Our target is the PTS sugar transporter subunit IIA from Shewanella.

Target sequence, whose residues carry no prefix: MIIEFSQGKLVVTPFEIQCRLNVSKVVLTAMVDDIKCIAERLLIIADAGAVRWSIQLDNNQQFYETIEVLGIAPE

Starting antibody Fv, with its heavy (H:) and light (L:) chains each numbered sequentially: VH: EVQLQQSGAELVKPGASVKLSCTASGFTVTDYQIHWVKQRPEQGLEWIGRIFPYLGSTKYDPKFQGKATITADTSSNTAYLQLSSLTSEDTAVYYCARWYAGGYWGQGTTLTVSS VL: DIVLTQSQKFMSTSVGDRVSVTCKASQNIEDILAWYQQKPGQSPKALIYSASKRASGVPDRFTGSGSGTDFTLTISNVQSEDLAEYFCQQYSVDGVTFGGGTKLEIK

In silico complex, binder last:
């Protein structure tokens, strides 16, 4: 599933997420096991130890579509 | 440690209904999708459906609509698969799983439908 | 409905060999394919996701390749504990389907 948001695109599967940023052509990836989601801030946080990143989605629709595919409840 | 403990083997008659259970330990069942899979020796693995209790959403393979009902009970930390109008085609091993986050499967429940 | 076909139902090999298990999708599923191992009397275990990425704790002798419609699981330096049935799984659409399975026997 692809979710377009203000900073780029999320490519979401049950196993991983890819964030493709518009401006820098940076691609951030994470396995679902390393992700947590913060509903109040619309944040997707990835932390695999050596690499840590986060992105903020624009609205609730984008956020809840993302977690429905990932299959993990927000904190 | 994360575990999915399934209910014991069932022997039931055609036309009856059965409700299989899958109890989670080491995690809260509402926080994850719980999937159900049917396995028969010659037909392999068939996805039945899943529940994501946090969102209150369910999804079923079209072959199992009307046959299967997936529910969850947060107070007992348990997911359920109910199968109705049983026939010999429902004889199988049934697994519950939390595969995408951590890849955990229950041990399977054998259902035998016999007159 | 996406059909996954594993054309070889049985394969036989020896310890140390290299074997390849194939999976063909009825339509383009990009790289949204997983491989599972099920040893006798056990539940399935994920080996590969996204066509080529190993799940945590999976030995590097298991490699996945392919995209689109044609996918391969390769087991290098086969070990006796690799006796299992291997399934492909797609998760690219609303729903999940599995291949019919390939049983690997070790001589």
């Amino acid at each position: 599933m692809i979710i377009e948001f203000s900073q780029g695109k999320l490519v979401v599967t049950p196993f991983e997420i890819q964030c493709r940023l518009n401006v820098s052509k940076v691609v951030l990836t994470a396995m679902v096991d390393d992700i947590k989601c913060i509903a109040e801030r619309l944040l997707i946080i990835a932390d695999a130890g050596a690499v840590r990143w986060s992105i903020q989605l624009d609205n609730n629709q984008q956020f809840y579509e993302t977690i429905e595919v990932l299959g993990i409840a927000p904190e | 440690e994360v575990q999915l403990q399934q209910s014991g083997a069932e022997l039931v008659k055609p036309g009856a209904s059965v409700k299989l259970s899958c109890t989670a330990s080491g995690f809260t069942v509402t926080d994850y999708q719980i999937h159900w899979v049917k396995q028969r020796p010659e037909q392999g693995l068939e996805w039945i459906g899943r529940i994501f209790p946090y969102l209150g959403s369910t999804k079923y393979d079209p072959k199992f609509q009307g046959k299967a009902t997936i529910t969850a009970d947060t107070s007992s930390n348990t997911a359920y698969l109910q199968l109705s109008s049983l026939t010999s085609e429902d004889t199988a091993v049934y697994y519950c799983a939390r595969w995408y986050a951590g890849g955990y499967w229950g041990q399977g429940t054998t259902l035998t439908v016999s007159s | 409905d996406i059909v996954l076909t594993q054309s070889q139902k049985f394969m036989s090999t020896s310890v140390g060999d290299r074997v390849s298990v194939t999976c063909k999708a009825s339509q383009n599923i990009e790289d949204i394919l997983a491989w599972y191992q099920q040893k006798p009397g056990q539940s399935p275990k994920a080996l590969i996701y996204s066509a080529s990425k190993r799940a945590s704790g999976v030995p590097d002798r298991f490699t996945g390749s392919g995209s689109g419609t044609d996918f391969t699981l390769t087991i290098s330096n086969v070990q006796s504990e690799d006796l299992a049935e291997y399934f492909c799984q797609q998760y690219s659409v609303d729903g999940v389907t599995f291949g019919g399975g390939t049983k690997l026997e070790i001589k």

All structures and binding effects here are model predictions, and experiments might show something different.

## H:31, H:52 and L:53

We begin with H:Asp31Met, H:Phe52Leu and L:Lys53Asn. H:Asp31 holds Ala73 backbone to backbone, H:Phe52 lies against Glu68, Gly71 and Ile72, and L:Lys53 forms a salt bridge with Glu16. With these changes, predicted association deteriorates sharply, and we keep the starting design as our parent. No reliable pose emerges, so we can only suspect the lost ring or the lost charge.

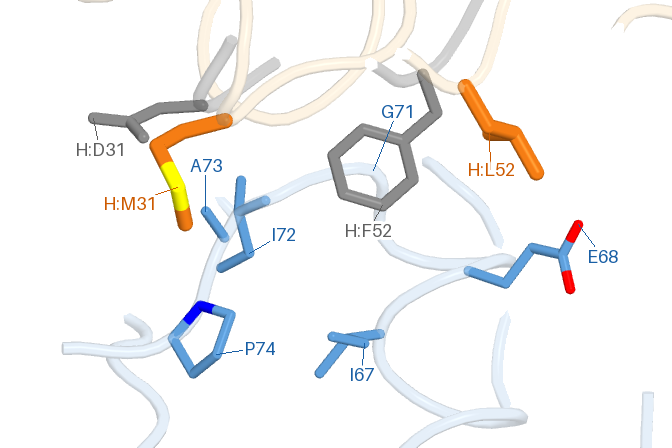
H:Phe52Leu and H:Asp31Met, laid onto the parent's pose near Glu68, Gly71, Ile72 and Ala73, with old side chains gray, new ones orange and target residues blue. In every panel, a dashed line is a polar contact in that particular model; the discussion ignores those that don't recur across predictions.

## H:31, H:101 and L:30

Now consider H:Asp31Asn, H:Ala101Ser and L:Glu30Asp. H:Asp31 sits on Ala73, H:Ala101 grazes Val32 and Asp33, and L:Glu30 has no stable partner. In predicted binding this variant outperforms the parent, and it takes its place. H:Asn31 preserves the Ala73 contacts, L:Asp30 stays unengaged, and H:Ser101 hydrogen-bonds to Asp33. A hydroxyl suits that carboxylate, though we cannot separate the three changes.

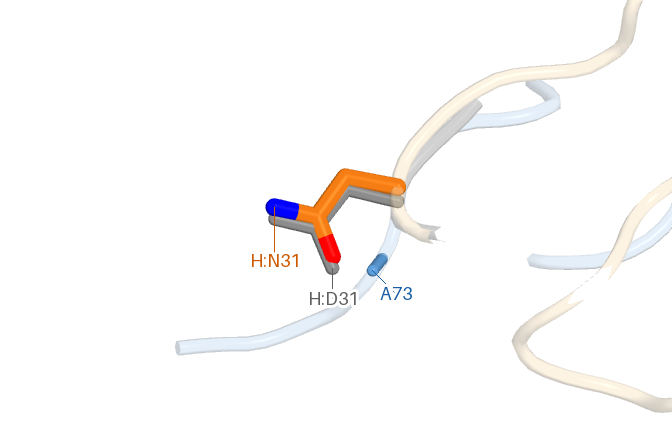
H:Asp31Asn beside Ala73.

## L:55

L:Ala55Phe replaces a CDR-L2 residue with no lasting target contact. The binder bearing it is predicted to engage more tightly, and becomes the parent. The new ring rests against Phe15 and Met31, probably covering greasy surface that a methyl group could not reach.

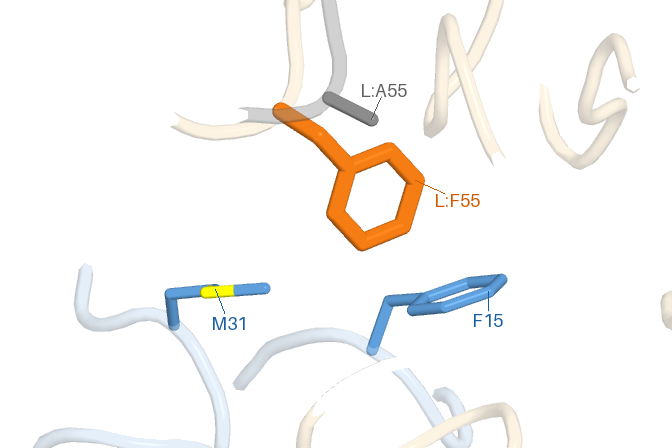
L:Ala55Phe with Phe15 and Met31.

## H:33

H:Gln33Thr shortens a CDR-H1 residue that hydrogen-bonds to the backbones of Glu68 and Gly71. It leaves predicted binding essentially unchanged, so the parent stays. Threonine keeps the main-chain bond to Gly71 but loses Glu68. CDR-H3 contacts also shift, with H:Trp99 meeting Phe15 in place of H:Tyr100. Gains and losses may cancel.

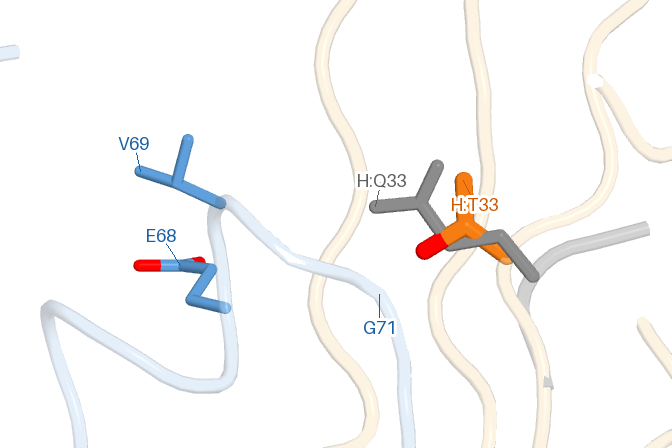
H:Gln33Thr near Glu68, Val69 and Gly71.

## H:33, H:100 and H:102

Here we have H:Gln33Trp, H:Tyr100Trp and H:Gly102Asn. The glutamine bridges Glu68 and Gly71, the tyrosine covers Pro14 and Phe15, and the glycine's backbone bonds to Asp33. With this trio, association seems to deteriorate in the model, and we set it aside. H:Trp33 still touches both partners but loses the Gly71 hydrogen bond, H:Trp100 keeps only Phe15, and H:Asn102 disengages. Added bulk may prevent close seating.

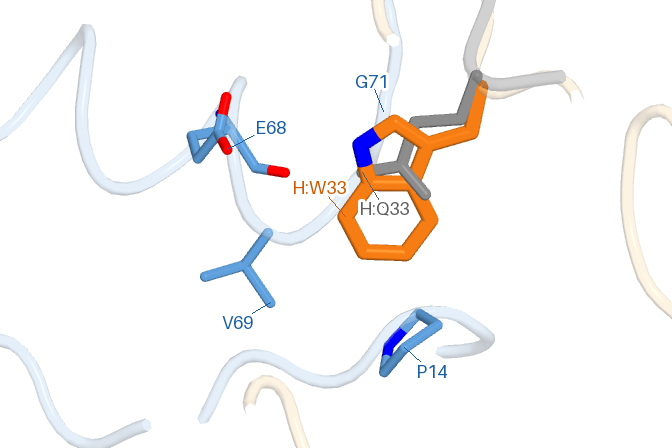
H:Gln33Trp among Pro14, Glu68, Val69 and Gly71.

## H:31, H:52 and L:55

H:Asn31Ile, H:Phe52Leu and L:Phe55Gly alter the residues on Ala73, on Glu68, Gly71 and Ile72, and on Phe15 and Met31, respectively. This variant's predicted binding falls far below the parent's, and it is dropped. Again there is no trustworthy pose. Both such failures share H:Phe52Leu, which casts suspicion on it, but we have also removed the helpful ring at L:55.

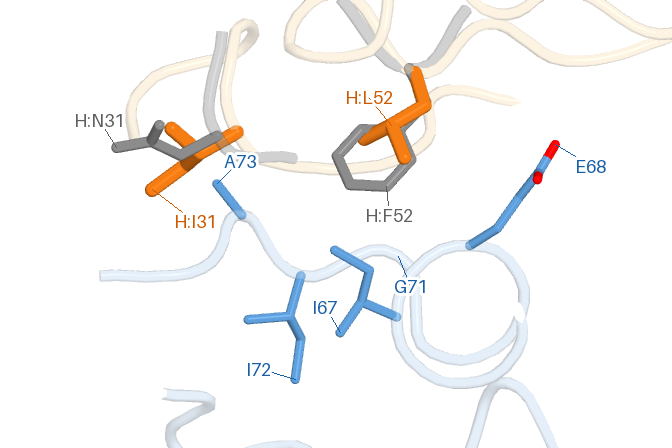
H:Phe52Leu and H:Asn31Ile near Ile67, Glu68, Gly71, Ile72 and Ala73.

## H:100, L:34 and L:91

H:Tyr100Leu, L:Ala34Gly and L:Tyr91Gln all change neighbours of Phe15. Both tyrosines also touch Pro14, and L:Tyr91 reaches Thr13. The resulting binder is predicted to engage far less tightly, so we keep the parent. H:Leu100 meets Val32 instead, L:Gly34 touches nothing, and L:Gln91 retains only Pro14. Phe15 loses all three partners, a likely cost for so hydrophobic a residue.

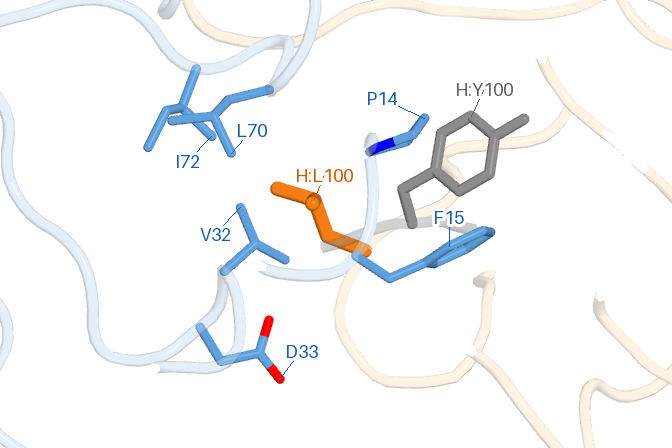
H:Tyr100Leu with Pro14, Phe15, Val32, Asp33 and Ile72.

## H:100, H:101 and L:32

Take H:Tyr100Leu, H:Ser101Tyr and L:Ile32Leu, where the old residues contact Pro14 and Phe15, Asp33, and Thr13, respectively. Together they weaken predicted binding and are not kept. H:Leu100 lies on Val32 and Ile72, while L:Leu32 still meets Thr13. H:Tyr101 leans on Asp33 but bonds to it only through the backbone, so the missing serine hydroxyl may matter.

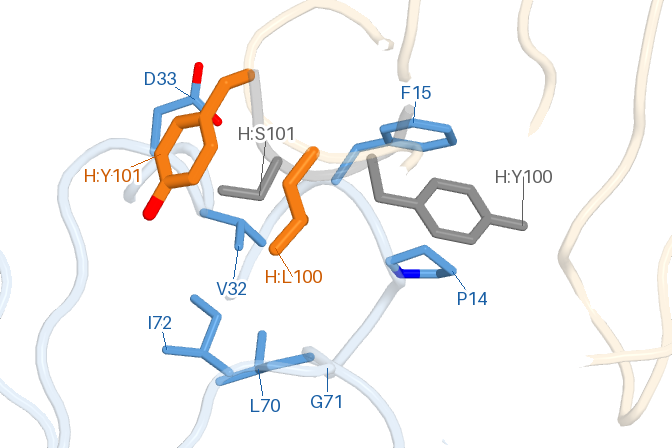
H:Tyr100Leu and H:Ser101Tyr near Pro14, Phe15, Val32, Asp33 and Ile72.

## H:50, H:52 and H:57

In CDR-H2 we try H:Arg50Tyr, H:Phe52Tyr and H:Ser57Gly. All three touch the helical Glu68: arginine by a salt bridge, phenylalanine by packing, serine by a hydrogen bond. With these changes, modelled association deteriorates, and the parent stands. H:Tyr52 gains hydrogen bonds to the Ile67 and Ile72 backbones, but the other two positions let go. Stripping polar partners from a carboxylate probably outweighs that gain.

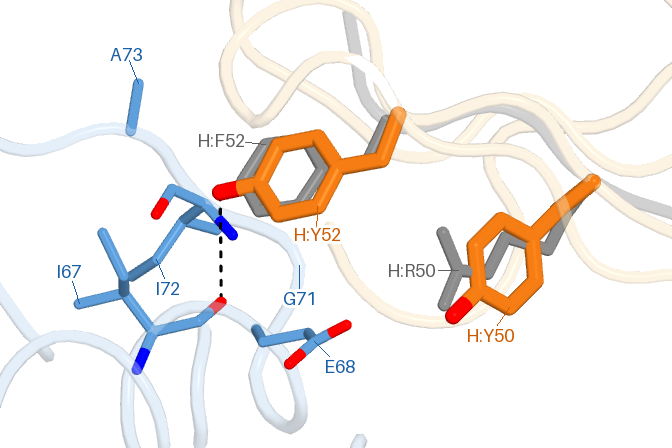
H:Phe52Tyr and H:Arg50Tyr around Ile67, Glu68, Gly71 and Ile72.

## H:100

H:Tyr100Gly removes the whole side chain lying on Pro14 and Phe15. This variant's predicted binding parallels that of the parent, which we retain. Glycine only brushes the target, and H:Gly102 loses its bond to Asp33, but H:Trp99 now contacts Phe15. The tyrosine seems dispensable, perhaps because its neighbour covers for it.

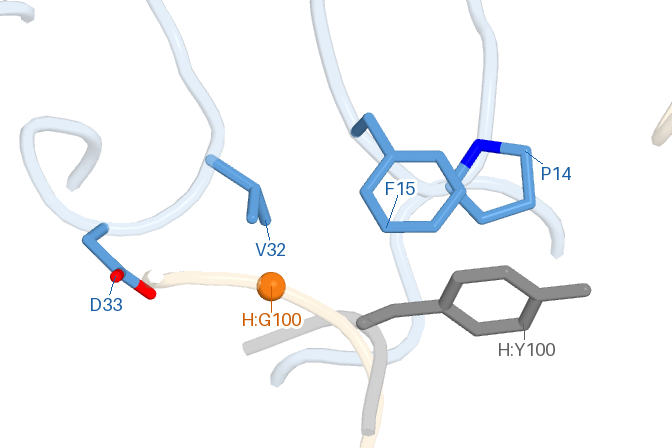
H:Tyr100Gly near Pro14, Phe15, Val32 and Asp33.

## L:31

L:Asp31Ile changes a CDR-L1 residue without a steady partner. The binder bearing it is expected to engage about as tightly as the parent, and is not adopted. Isoleucine finds no partner either, so its hydrophobic surface presumably has nothing to cover.

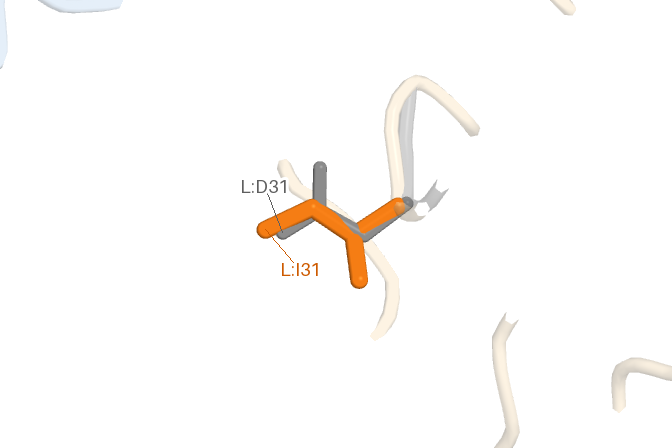
L:Asp31Ile, with no target residue close enough to draw.

## H:57, H:101 and L:49

Next come H:Ser57Thr, H:Ser101Pro and L:Tyr49Asn. The serines hydrogen-bond to Glu68 and Asp33, respectively, and the framework tyrosine covers Phe15 and Met31. The combination greatly weakens predicted binding and is discarded. H:Thr57 keeps its bond, but H:Pro101, which has no hydrogen to donate, loses its own, as does H:Gly102. L:Asn49 gives up Met31, while L:Phe55 leaves Phe15 and L:Ser50 releases Glu16. Disturbing the Asp33 and Phe15 regions together may explain the size of the drop.

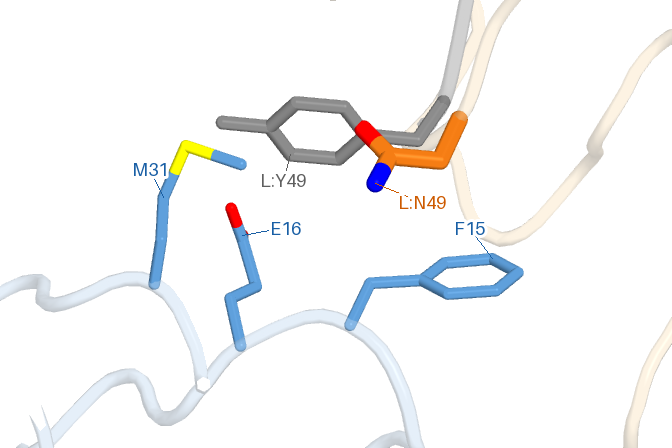
L:Tyr49Asn with Phe15, Glu16 and Met31.

## H:100, L:32 and L:50

H:Tyr100Arg, L:Ile32Pro and L:Ser50Pro replace residues that touch Pro14 and Phe15, pack against Thr13, and hydrogen-bond to Glu16, respectively. With them, association seems to worsen in the model, and the parent remains. H:Arg100 gains a salt bridge to Asp33 and bonds to the Val32 and Leu70 backbones. But L:Pro32 leaves Thr13, L:Pro50 trades Glu16 for Phe15, and the L:Lys53 salt bridge disappears. Those light-chain losses could mask any benefit from arginine.

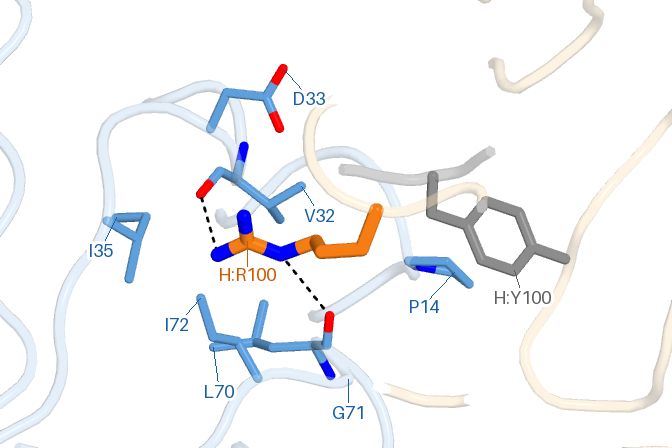
H:Tyr100Arg near Pro14, Val32, Asp33, Leu70 and Ile72.

## H:28, H:33 and H:100

Now H:Thr28Ser joins H:Gln33Thr and H:Tyr100Gly. H:Thr28 has no regular contact, H:Gln33 holds Glu68 and Gly71, and H:Tyr100 covers Pro14 and Phe15. This variant's predicted binding outperforms the parent's, and all three changes carry forward. H:Thr33 sits on Gly71, H:Phe52 reaches Ile67, H:Trp99 meets Phe15, and H:Ser101 takes over the backbone bond to Asp33 from H:Gly102. The changes at H:33 and H:100 were each neutral alone. Together they may let the loops settle closer, though a role for the unengaged H:Ser28 cannot be excluded.

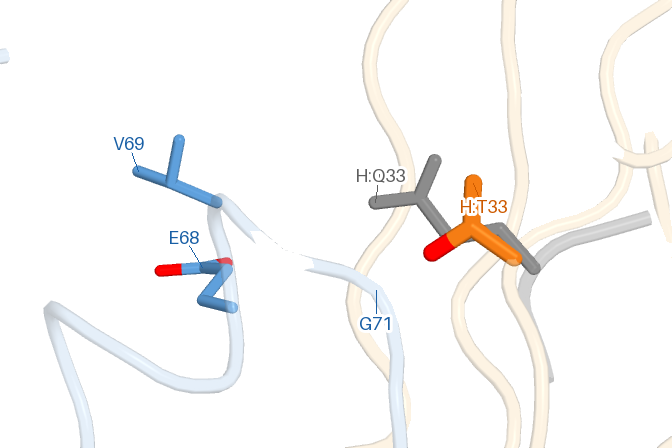
H:Gln33Thr beside Glu68, Val69 and Gly71.

## H:29, L:91 and L:92

Of the positions changed by H:Val29Ile, L:Tyr91Val and L:Ser92Asp, only L:91 contacts the target, spanning Thr13, Pro14 and Phe15. This binder is predicted to engage less tightly than the parent, so we leave it behind. L:Val91 keeps just Pro14, and L:Phe55 loses Met31, although L:Asp31 gains a bond to Gln18. Like glutamine earlier, valine probably cannot match the ring's broad coverage.

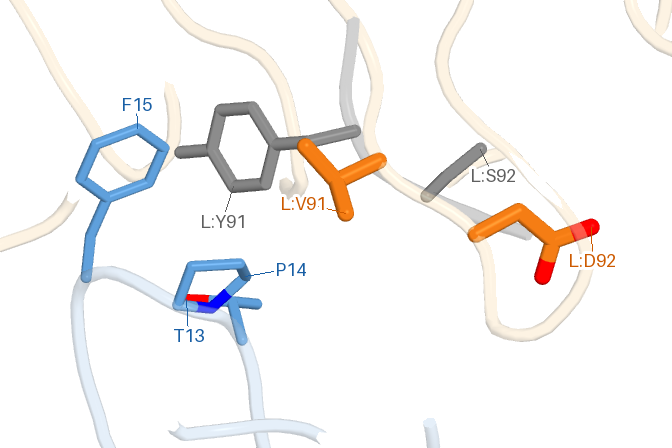
L:Tyr91Val and L:Ser92Asp near Thr13, Pro14 and Phe15.

## H:32

H:Tyr32Asn changes the CDR-H1 ring resting on Ile72. It weakens predicted binding, and the tyrosine stays. Asparagine only skims Gly71 and Ile72, suggesting that a short polar group is a poor cover for this hydrophobic loop residue.

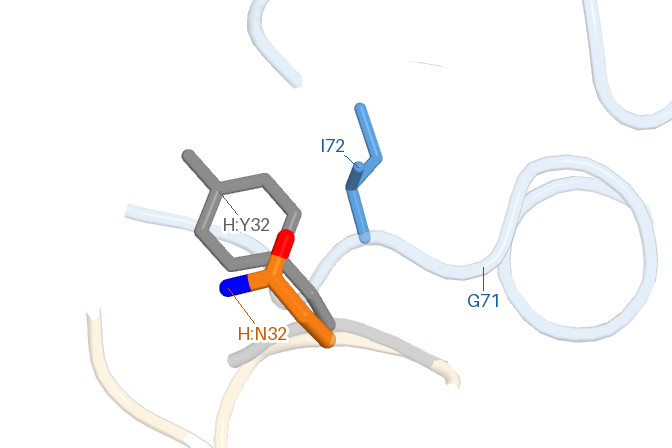
H:Tyr32Asn with Gly71 and Ile72.

## L:93

L:Val93Leu enlarges a CDR-L3 residue that makes no consistent contact. With it, predicted association seems to hold, and the parent is unchanged. Leucine does not engage the target either, which probably explains the indifference.

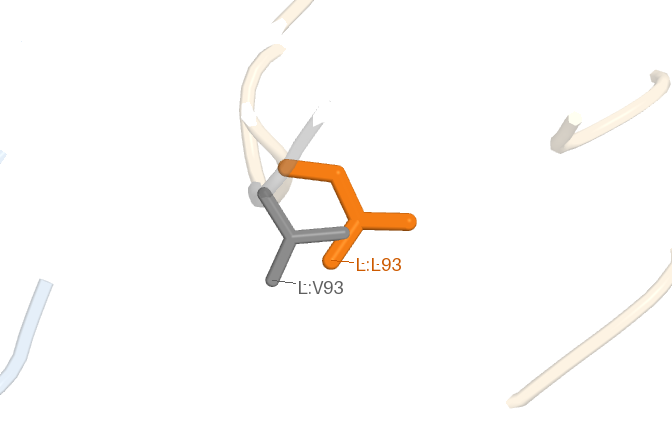
L:Val93Leu, with no target residue near enough to show.

## What this target wants

The best design carries H:Thr28Ser, H:Asp31Asn, H:Gln33Thr, H:Tyr100Gly, H:Ala101Ser, L:Glu30Asp and L:Ala55Phe. It is predicted to bind far better than the start, with a confidently modelled interface.

Its sequence: VH: EVQLQQSGAELVKPGASVKLSCTASGFSVTNYTIHWVKQRPEQGLEWIGRIFPYLGSTKYDPKFQGKATITADTSSNTAYLQLSSLTSEDTAVYYCARWGSGGYWGQGTTLTVSS VL: DIVLTQSQKFMSTSVGDRVSVTCKASQNIDDILAWYQQKPGQSPKALIYSASKRFSGVPDRFTGSGSGTDFTLTISNVQSEDLAEYFCQQYSVDGVTFGGGTKLEIK

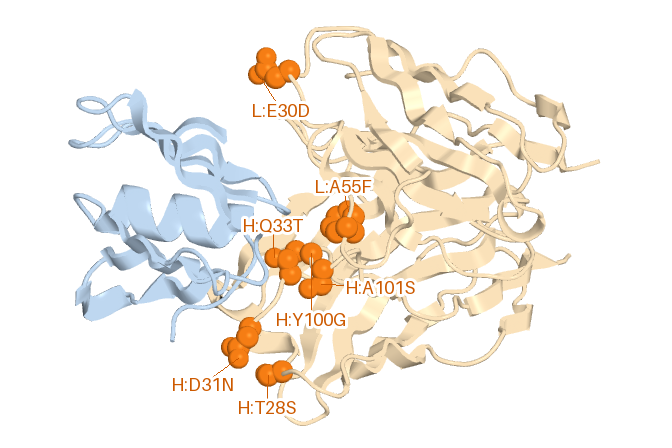
The whole final complex, with the target pale blue, the binder pale orange and side chains that differ from the start as orange spheres.

The predictions favor aromatic cover on two hydrophobic patches. Around Pro14, Phe15 and Met31, that comes from L:Tyr49, L:Phe55, L:Tyr91 and H:Trp99. From Ile67 to Pro74, it comes from H:Tyr32, H:Phe52 and H:Tyr54, supported by H:Leu55 and by main-chain bonds from H:Asn31 and H:Thr33. Single changes make the case most directly for the rings at L:55 and H:32.

They also favor hydrogen-bond donors or positive charges at the target's carboxylates: H:Arg50 and H:Ser57 for Glu68, L:Ser50 and L:Lys53 for Glu16, and H:Ser101 for Asp33. At H:33 and H:100, small residues do well in combination.

What the predictions advise against, mostly on the evidence of grouped changes, is shrinking the rings on either patch, leaving those carboxylates without partners, putting proline in place of a hydrogen-bonding serine, or adding bulk at H:33 and in CDR-H3 together. Extra hydrophobicity at L:31 or L:93, where there is no steady contact, brings no predicted gain.